Researcher: The target is 1,2-phenylacetyl-CoA epoxidase, subunit D.

Target sequence: MPAESELVDALKEVIDPELMVNIVDLGLVYEVTPPTEEGGEAKVSMTLTSPACPAGPQIMQNAKAAVERVEGVGECDVTLTMDPPWSPERMTEDARDQLGIF

Starting minibinder: GLRRVNRREFERMLERQARRQGVLDPEVAAIVIRRAMRIAELYSGLEGPEFEIVLPEHELRAMAARLVRKQYEMVLRERRRERERRRRHHQ

Backbone model:
Amino acid sequence: MPAESELVDALKEVIDPELMVNIVDLGLVYEVTPPTEEGGEAKVSMTLTSPACPAGPQIMQNAKAAVERVEGVGECDVTLTMDPPWSPERMTEDARDQLGIF
Amino acid sequence: GLRRVNRREFERMLERQARRQGVLDPEVAAIVIRRAMRIAELYSGLEGPEFEIVLPEHELRAMAARLVRKQYEMVLRERRRERERRRRHHQ
């Protein structure tokens, strides 16, 4: 069965098309729950950089697909939350450097 | 002293920086400025017509310069990788 870290690594394939940085480095992924049995359901709780983000549905579908490609995952349930709201402080140092923020 | 700039004013600062840094292709400049402006919005927490940033003049210019430089580097890297992918199918 996949570890949480394997699901997080898969989520790094998902790019925010407005910023061209992966969603993990942007700090959009709040919680990742692996399946409890082979072929079971994984869960991802995530947010967006703003509530009106037009790329939101695409990002969420891409996150679902990326996690579902991990061996041992049957389905992935992606939940959007704005609690807490996203903030720039959630970005990794690598994302901040890439974007030009310090 | 602090300077307050709205969206249009900061966008003009980004445009000047793009010219100063030699971003000659208008299509590339538009992408760079659009991405830089979006990042400034995320940093300030204010978007669209409500956008405002308050910093000393030299810090505003430094921010604009840094954003343009980083976004220009990203666009050039993206284009270089695109060209390399296309060339490999001829080998």

Modeller: All structures and outcomes here are computed predictions, untested by experiment.

Researcher: With the starting binder as the reference, Glu47His plus Gln71Val: keep or toss?

Modeller: Toss; predicted binding worsens. In a binder loop, His47 sits closer against the target's Ser50. On helix 3, however, valine cannot make Gln71's hydrogen bond to the backbone of target Leu99. The salt bridge with target Glu18 also passes from binder Arg38 to Arg34, so the cost has several possible sources.

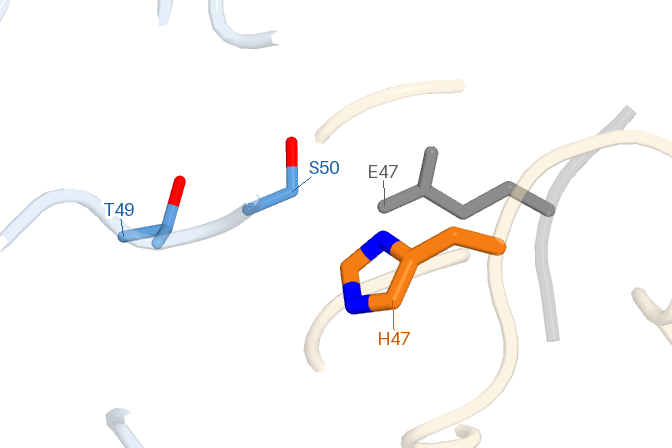
Glu47His beside target Thr49 and Ser50, with the old side chain gray, the new one orange and target residues blue. Here and below, any dashes link polar atoms that lie close in one sampled model; the text follows the consensus of the predictions, so the two can differ.

Researcher: Is the variant with Arg38Met, Ile39Val and Arg66Val a downgrade?

Modeller: Yes, a predicted downgrade. On helix 2, Met38 still meets the target's Glu18 but gives up arginine's salt bridge to it and hydrogen bond to Thr49. Val39 keeps target Leu99 and loses Ile101. On helix 3, Val66 loses target Phe102 and the hydrogen bond to Gly100's backbone. Removing the arginines' polar contacts is a plausible cause.

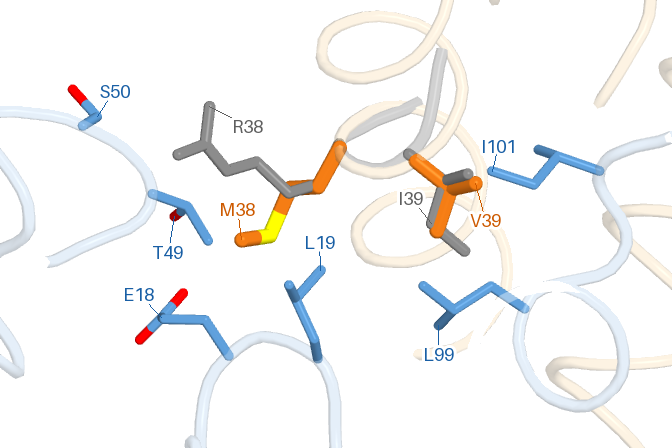
Arg38Met and Ile39Val near target Glu18, Thr49, Leu99 and Ile101.

Researcher: Where does Tyr43His with Leu67Pro and Glu78Asp stand?

Modeller: Behind the reference in predicted binding, with no reliable placement on the target. In the reference, Tyr43 rests on target Ile101, Leu67 covers target Gly100, and Glu78 grazes target Met20. Proline may disrupt helix 3, though its effect is not isolated.

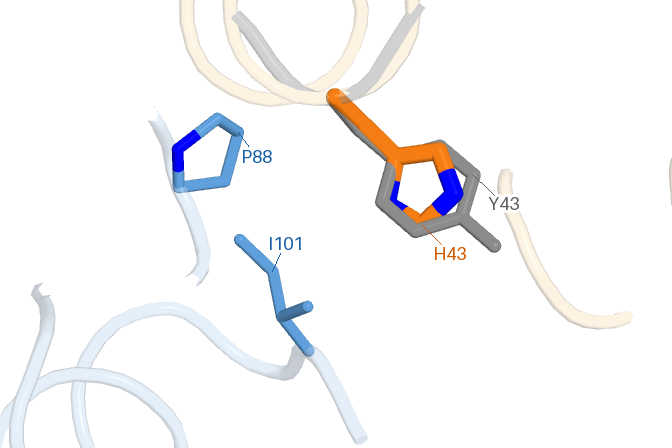
Tyr43His near target Pro88 and Ile101.

Researcher: Leu67Ser, Gln71Ile and Met74Phe: keep or toss?

Modeller: Toss; modelled binding worsens greatly. These positions line one face of helix 3, where the original side chains meet the target's Gly100, Leu99, Met20 and Gln98. Changing them together may spoil that fit, but the new arrangement is too uncertain to read.

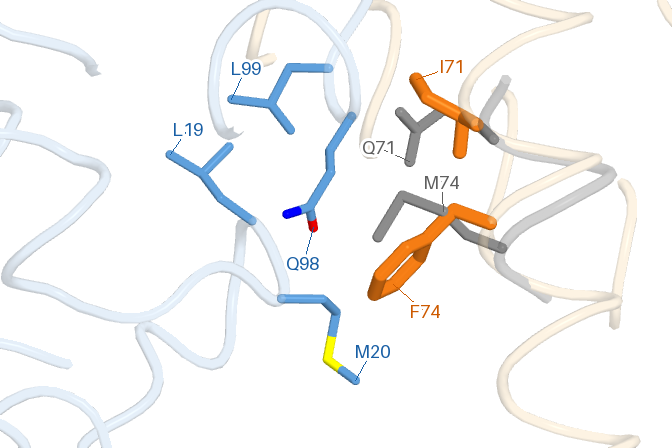
Met74Phe and Gln71Ile near target Leu19, Met20, Gln98 and Leu99.

Researcher: Should Glu47Thr with Arg66Leu count as a downgrade?

Modeller: Yes, it is predicted to be one. Thr47 loses a faint contact with target Ser50. Leu66 stays against target Gly100 but cannot hydrogen-bond to its backbone through the side chain, and no longer reaches Phe102. This echoes Val66, suggesting that arginine's length and polar tip are useful here.

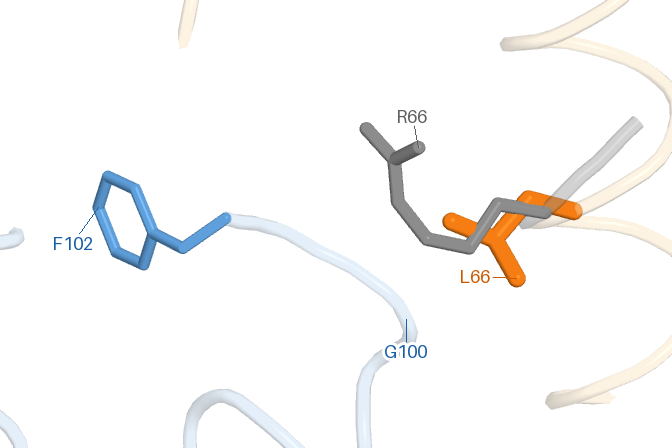
Arg66Leu near target Gly100 and Phe102.

Researcher: Where does Lys70Val alone stand?

Modeller: Behind the reference, by prediction. Valine on helix 3 keeps lysine's contacts with the target's Leu99 and Gly100, but loses the salt bridge to Asp97. Binder Met74 also parts from target Gln98. The missing charge pair probably contributes.

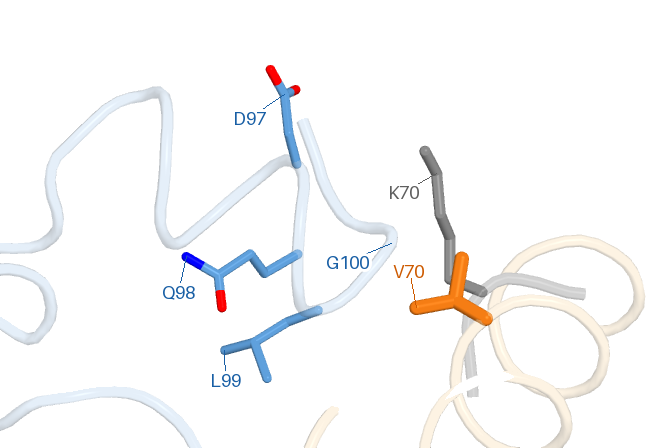
Lys70Val near target Asp97, Gln98, Leu99 and Gly100.

Researcher: Keep or toss Arg38Tyr, Leu67Trp and Met74Tyr?

Modeller: Toss; expected binding is far worse, and no dependable complex emerges. Tyrosine cannot reproduce Arg38's salt bridge with target Glu18. Large rings may also crowd the places where Leu67 meets target Gly100 and Met74 meets target Met20 and Gln98.

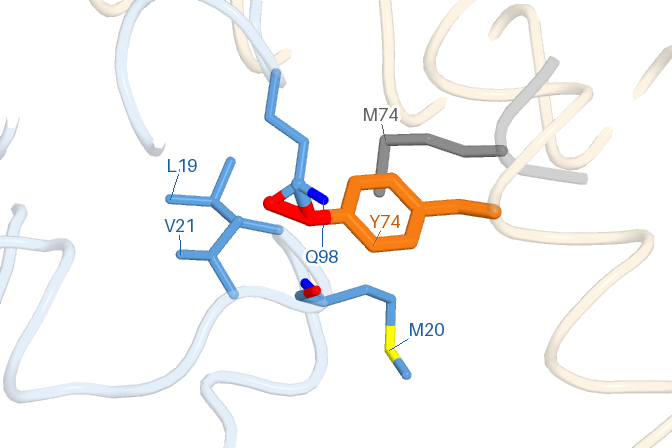
Met74Tyr near target Leu19, Met20, Val21 and Gln98.

Researcher: Is Arg35Glu with Tyr43Gly a downgrade?

Modeller: Yes, a large one in the predictions, leaving the binder's position unresolved. Arg35, on helix 2, lightly brushes the target's Glu18 and Met20, so glutamate there could be repelled by Glu18. Glycine removes the side chain resting on target Ile101 and may loosen the helix.

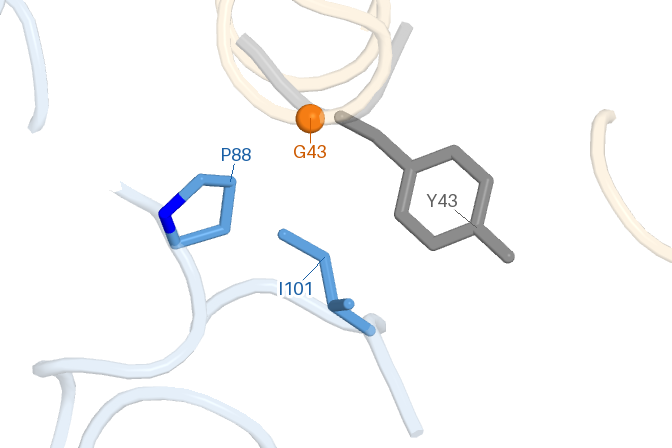
Tyr43Gly near target Pro88 and Ile101, with the variant laid onto the reference's pose.

Researcher: How does Leu42Ile with Tyr43Lys compare?

Modeller: About level in predicted binding, so the reference stays. On helix 2, Ile42 keeps the target's Leu19 and trades Thr49 and Trp86 for Pro88. Lys43 still lies against target Ile101, presumably through its hydrocarbon stem. Elsewhere, new hydrogen bonds to the target's Ser50 and Asp97 may offset contacts lost at Gly100 and Leu99.

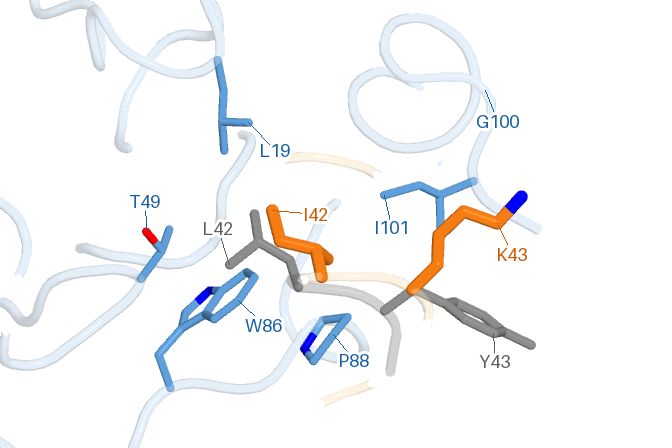
Leu42Ile and Tyr43Lys near target Leu19, Trp86, Pro88 and Ile101.

Researcher: Ile39Val with Ile53Leu: keep or toss?

Modeller: Keep; predicted binding improves, and this becomes the reference. The smaller Val39 still reaches the target's Leu99 and Ile101. Position 53, on a binder strand, has no lasting target contact before or after. Binder Lys70 gains a hydrogen bond to target Asp97's backbone, while Tyr43 loses target Ile101. These contacts do not clearly explain the gain or show which edit supplies it.

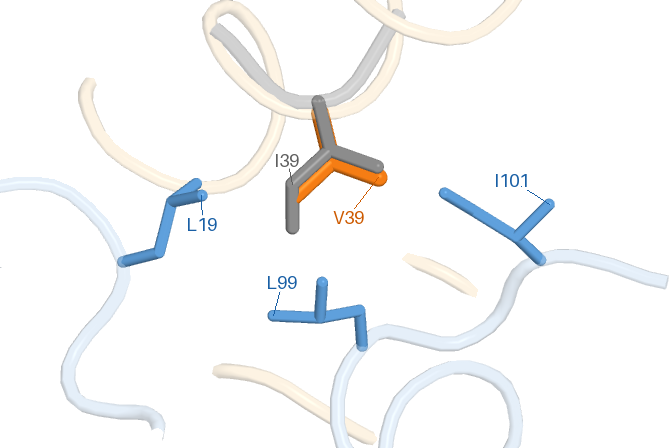
Ile39Val near target Leu19, Leu99 and Ile101.

Researcher: Is adding Arg35Ile, Leu42Val and Glu47Lys a downgrade from that new reference?

Modeller: Yes, a steep predicted downgrade. In the reference, Leu42 nestles against the target's Leu19 and Trp86, while Arg35 and Glu47 only skim the target. The variant cannot be placed reliably, so contacts do not tell us which edit or combination is responsible.

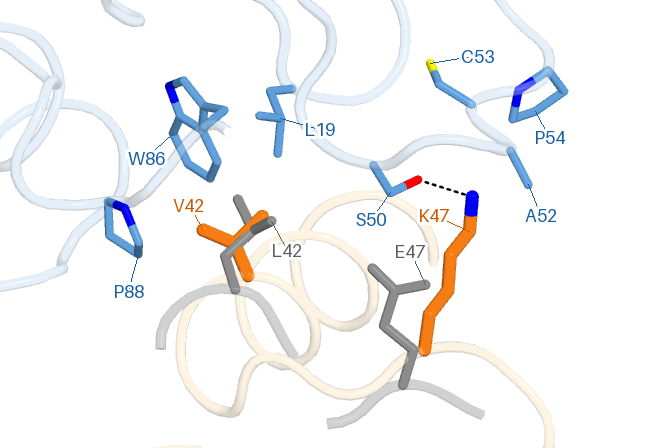
Leu42Val and Glu47Lys near target Leu19, Ser50 and Trp86.

Researcher: Where do Leu42Arg, Glu47Met and Leu67Ala leave the binder?

Modeller: Far behind the reference in computed binding, with its docking uncertain. Arginine brings a charge to where leucine meets the target's hydrophobic Leu19 and Trp86, and alanine offers less surface to target Gly100. Either seems likelier to hurt than replacing Glu47's slight touch on target Ser50.

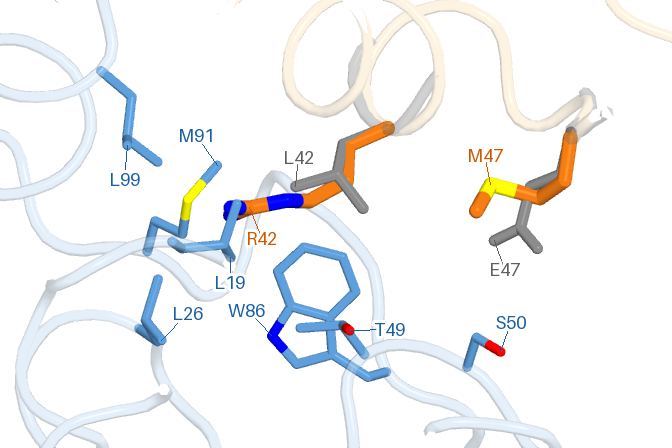
Leu42Arg and Glu47Met near target Leu19, Ser50 and Trp86, with the variant laid onto the reference's pose.

Researcher: Lys70Leu by itself: keep or toss?

Modeller: Toss; predicted binding falls sharply. Lysine's salt bridge and backbone hydrogen bond with target Asp97 disappear, and leucine only grazes the target's Gln98, Leu99 and Gly100. Binder Arg66 and Leu67 also lose their packing against Gly100. Together with Lys70Val, this suggests that lysine helps seat helix 3 in a way these nonpolar side chains cannot.

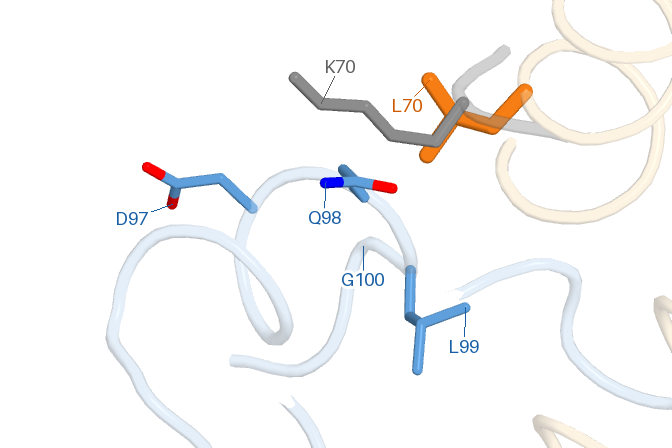
Lys70Leu near target Asp97, Gln98, Leu99 and Gly100.

Researcher: Should Glu11Ile, Glu50Asp and Gln71Met be considered a downgrade?

Modeller: No, essentially a lateral move in the predictions, and the edits are not carried forward. Binder positions 11, on helix 1, and 50, in a loop, make no persistent target contact either way. Gln71 only brushes the target's Gln98 and Leu99 in this reference; methionine settles against Leu99 without evident benefit.

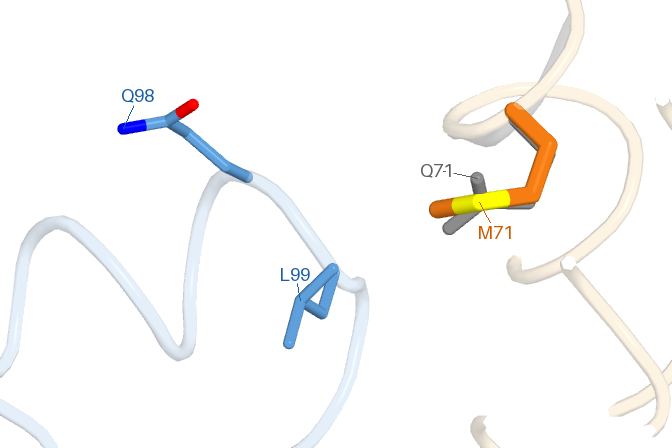
Gln71Met near target Gln98 and Leu99.

Researcher: Where does the variant with Leu42Val, Leu67Val and Met74Arg stand?

Modeller: Ahead in predicted binding, and it becomes the reference. Met74 simply rests against target Met20. Arginine keeps that contact and hydrogen-bonds to the target's Gln98 and the backbones of Leu19 and Met20. Val42 retains target Leu19 and Trp86, while Val67 makes lighter contact around target Gly100. Arginine's reach and hydrogen-bond donors are a plausible source of the gain, though no edit is isolated. Valine at 42 is evidently tolerated here, despite its part in an earlier losing variant.

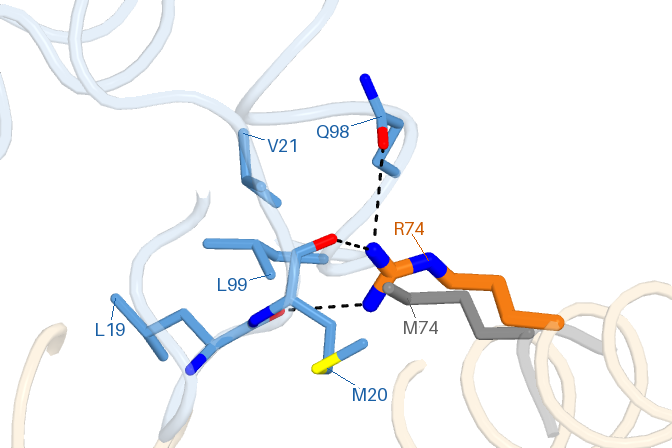
Met74Arg near target Leu19, Met20 and Gln98.

Researcher: Arg35Tyr: keep or toss?

Modeller: Keep; modelled binding improves, making this the reference. Arg35 leans on target Met20, whereas tyrosine has no stable target contact. Elsewhere, binder Glu59 and Met63 reach target Phe102, and Met63 also meets Ile101. Binder Arg66 gives up Phe102 and its hydrogen bond to target Gly100. The benefit appears indirect, perhaps from a shift in how the helices sit.

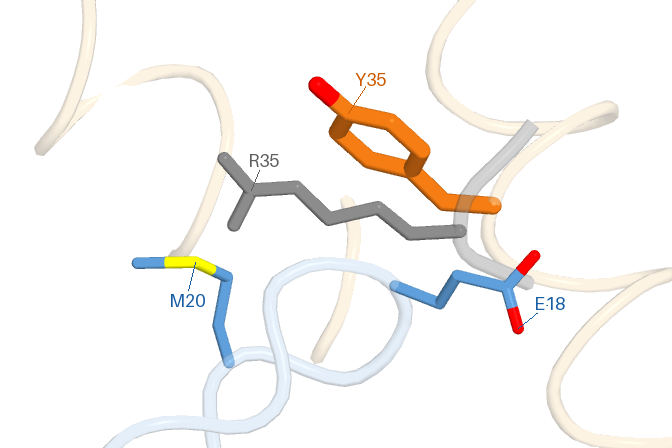
Arg35Tyr near target Glu18 and Met20.

Researcher: Is Glu47Ser with Val67Ser a downgrade?

Modeller: Yes, a severe predicted downgrade, with no trustworthy bound arrangement. Glu47 hardly reaches target Ser50, while Val67 sits against target Gly100. Losing that nonpolar contact is the likelier cause, in line with earlier variants carrying serine or alanine at 67, though each has other edits too.

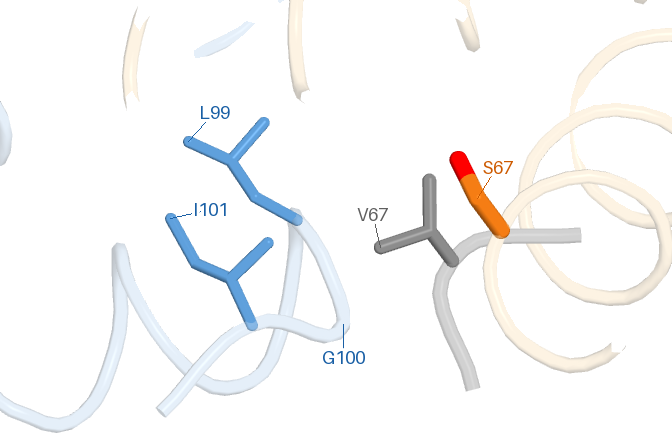
Val67Ser near target Leu99, Gly100 and Ile101.

Researcher: Where does Tyr43Leu with Arg66Tyr and Lys70Ser stand?

Modeller: Far behind the reference in expected binding. In the reference, Tyr43 touches target Ile101, Arg66 now forms the salt bridge with target Asp97, and Lys70 lies along the target's Asp97, Gln98 and Leu99. Removing both positive charges near Asp97 could explain the drop, but the variant's own contacts are uncertain.

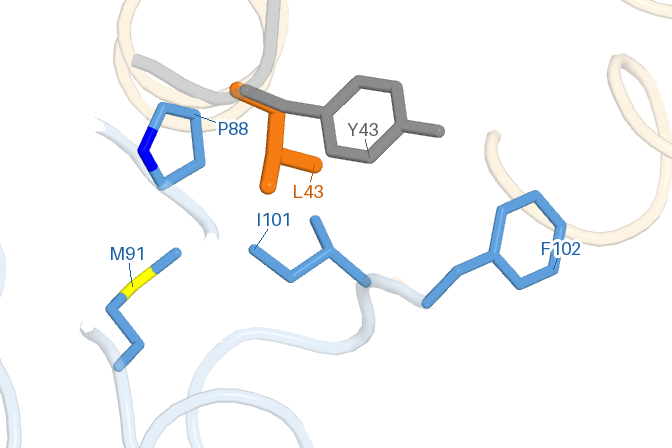
Tyr43Leu near target Pro88, Met91, Ile101 and Phe102, with the variant laid onto the reference's pose.

Researcher: Which design is best overall?

Modeller: The one carrying Arg35Tyr, Ile39Val, Leu42Val, Ile53Leu, Leu67Val and Met74Arg. It is predicted to bind far better than the start, with a confidently modelled interface.

Its sequence: GLRRVNRREFERMLERQARRQGVLDPEVAAIVIRYAMRVAEVYSGLEGPEFELVLPEHELRAMAARVVRKQYERVLRERRRERERRRRHHQ

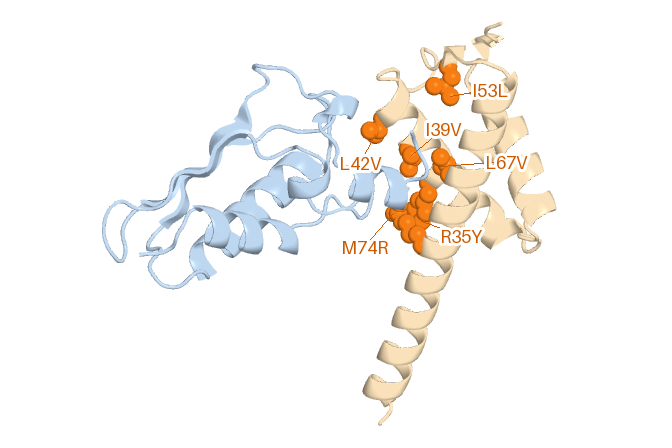
The whole final complex, with the target pale blue, the binder pale orange and side chains that differ from the start as orange spheres.

Researcher: What does this target want from a binder?

Modeller: The predictions favor hydrophobic contacts flanked by long, positive side chains on helices 2 and 3. On helix 2, Arg38 pairs with target Glu18, and modest aliphatic residues suit position 39, against target Leu99, and position 42, against target Leu19 and Trp86. Position 43 seems to need enough length to reach target Ile101. Tyrosine is favored over arginine at 35, apparently indirectly.

On helix 3, Glu59 and Met63 cover target Phe102, and valine or leucine at 67 fits against target Gly100. The predictions favor Arg66 and Lys70 beside target Asp97, along with Arg74, which in the final design touches target Met20 and hydrogen-bonds to Glu18's backbone.

The clearest thing to avoid is an aliphatic replacement for Lys70. Less certainly, since those edits come in groups, the predictions disfavor removing the arginines at 38 and 66, a charge at 42, glycine at 43, aromatic rings at 74, and proline or very small or bulky side chains at 67.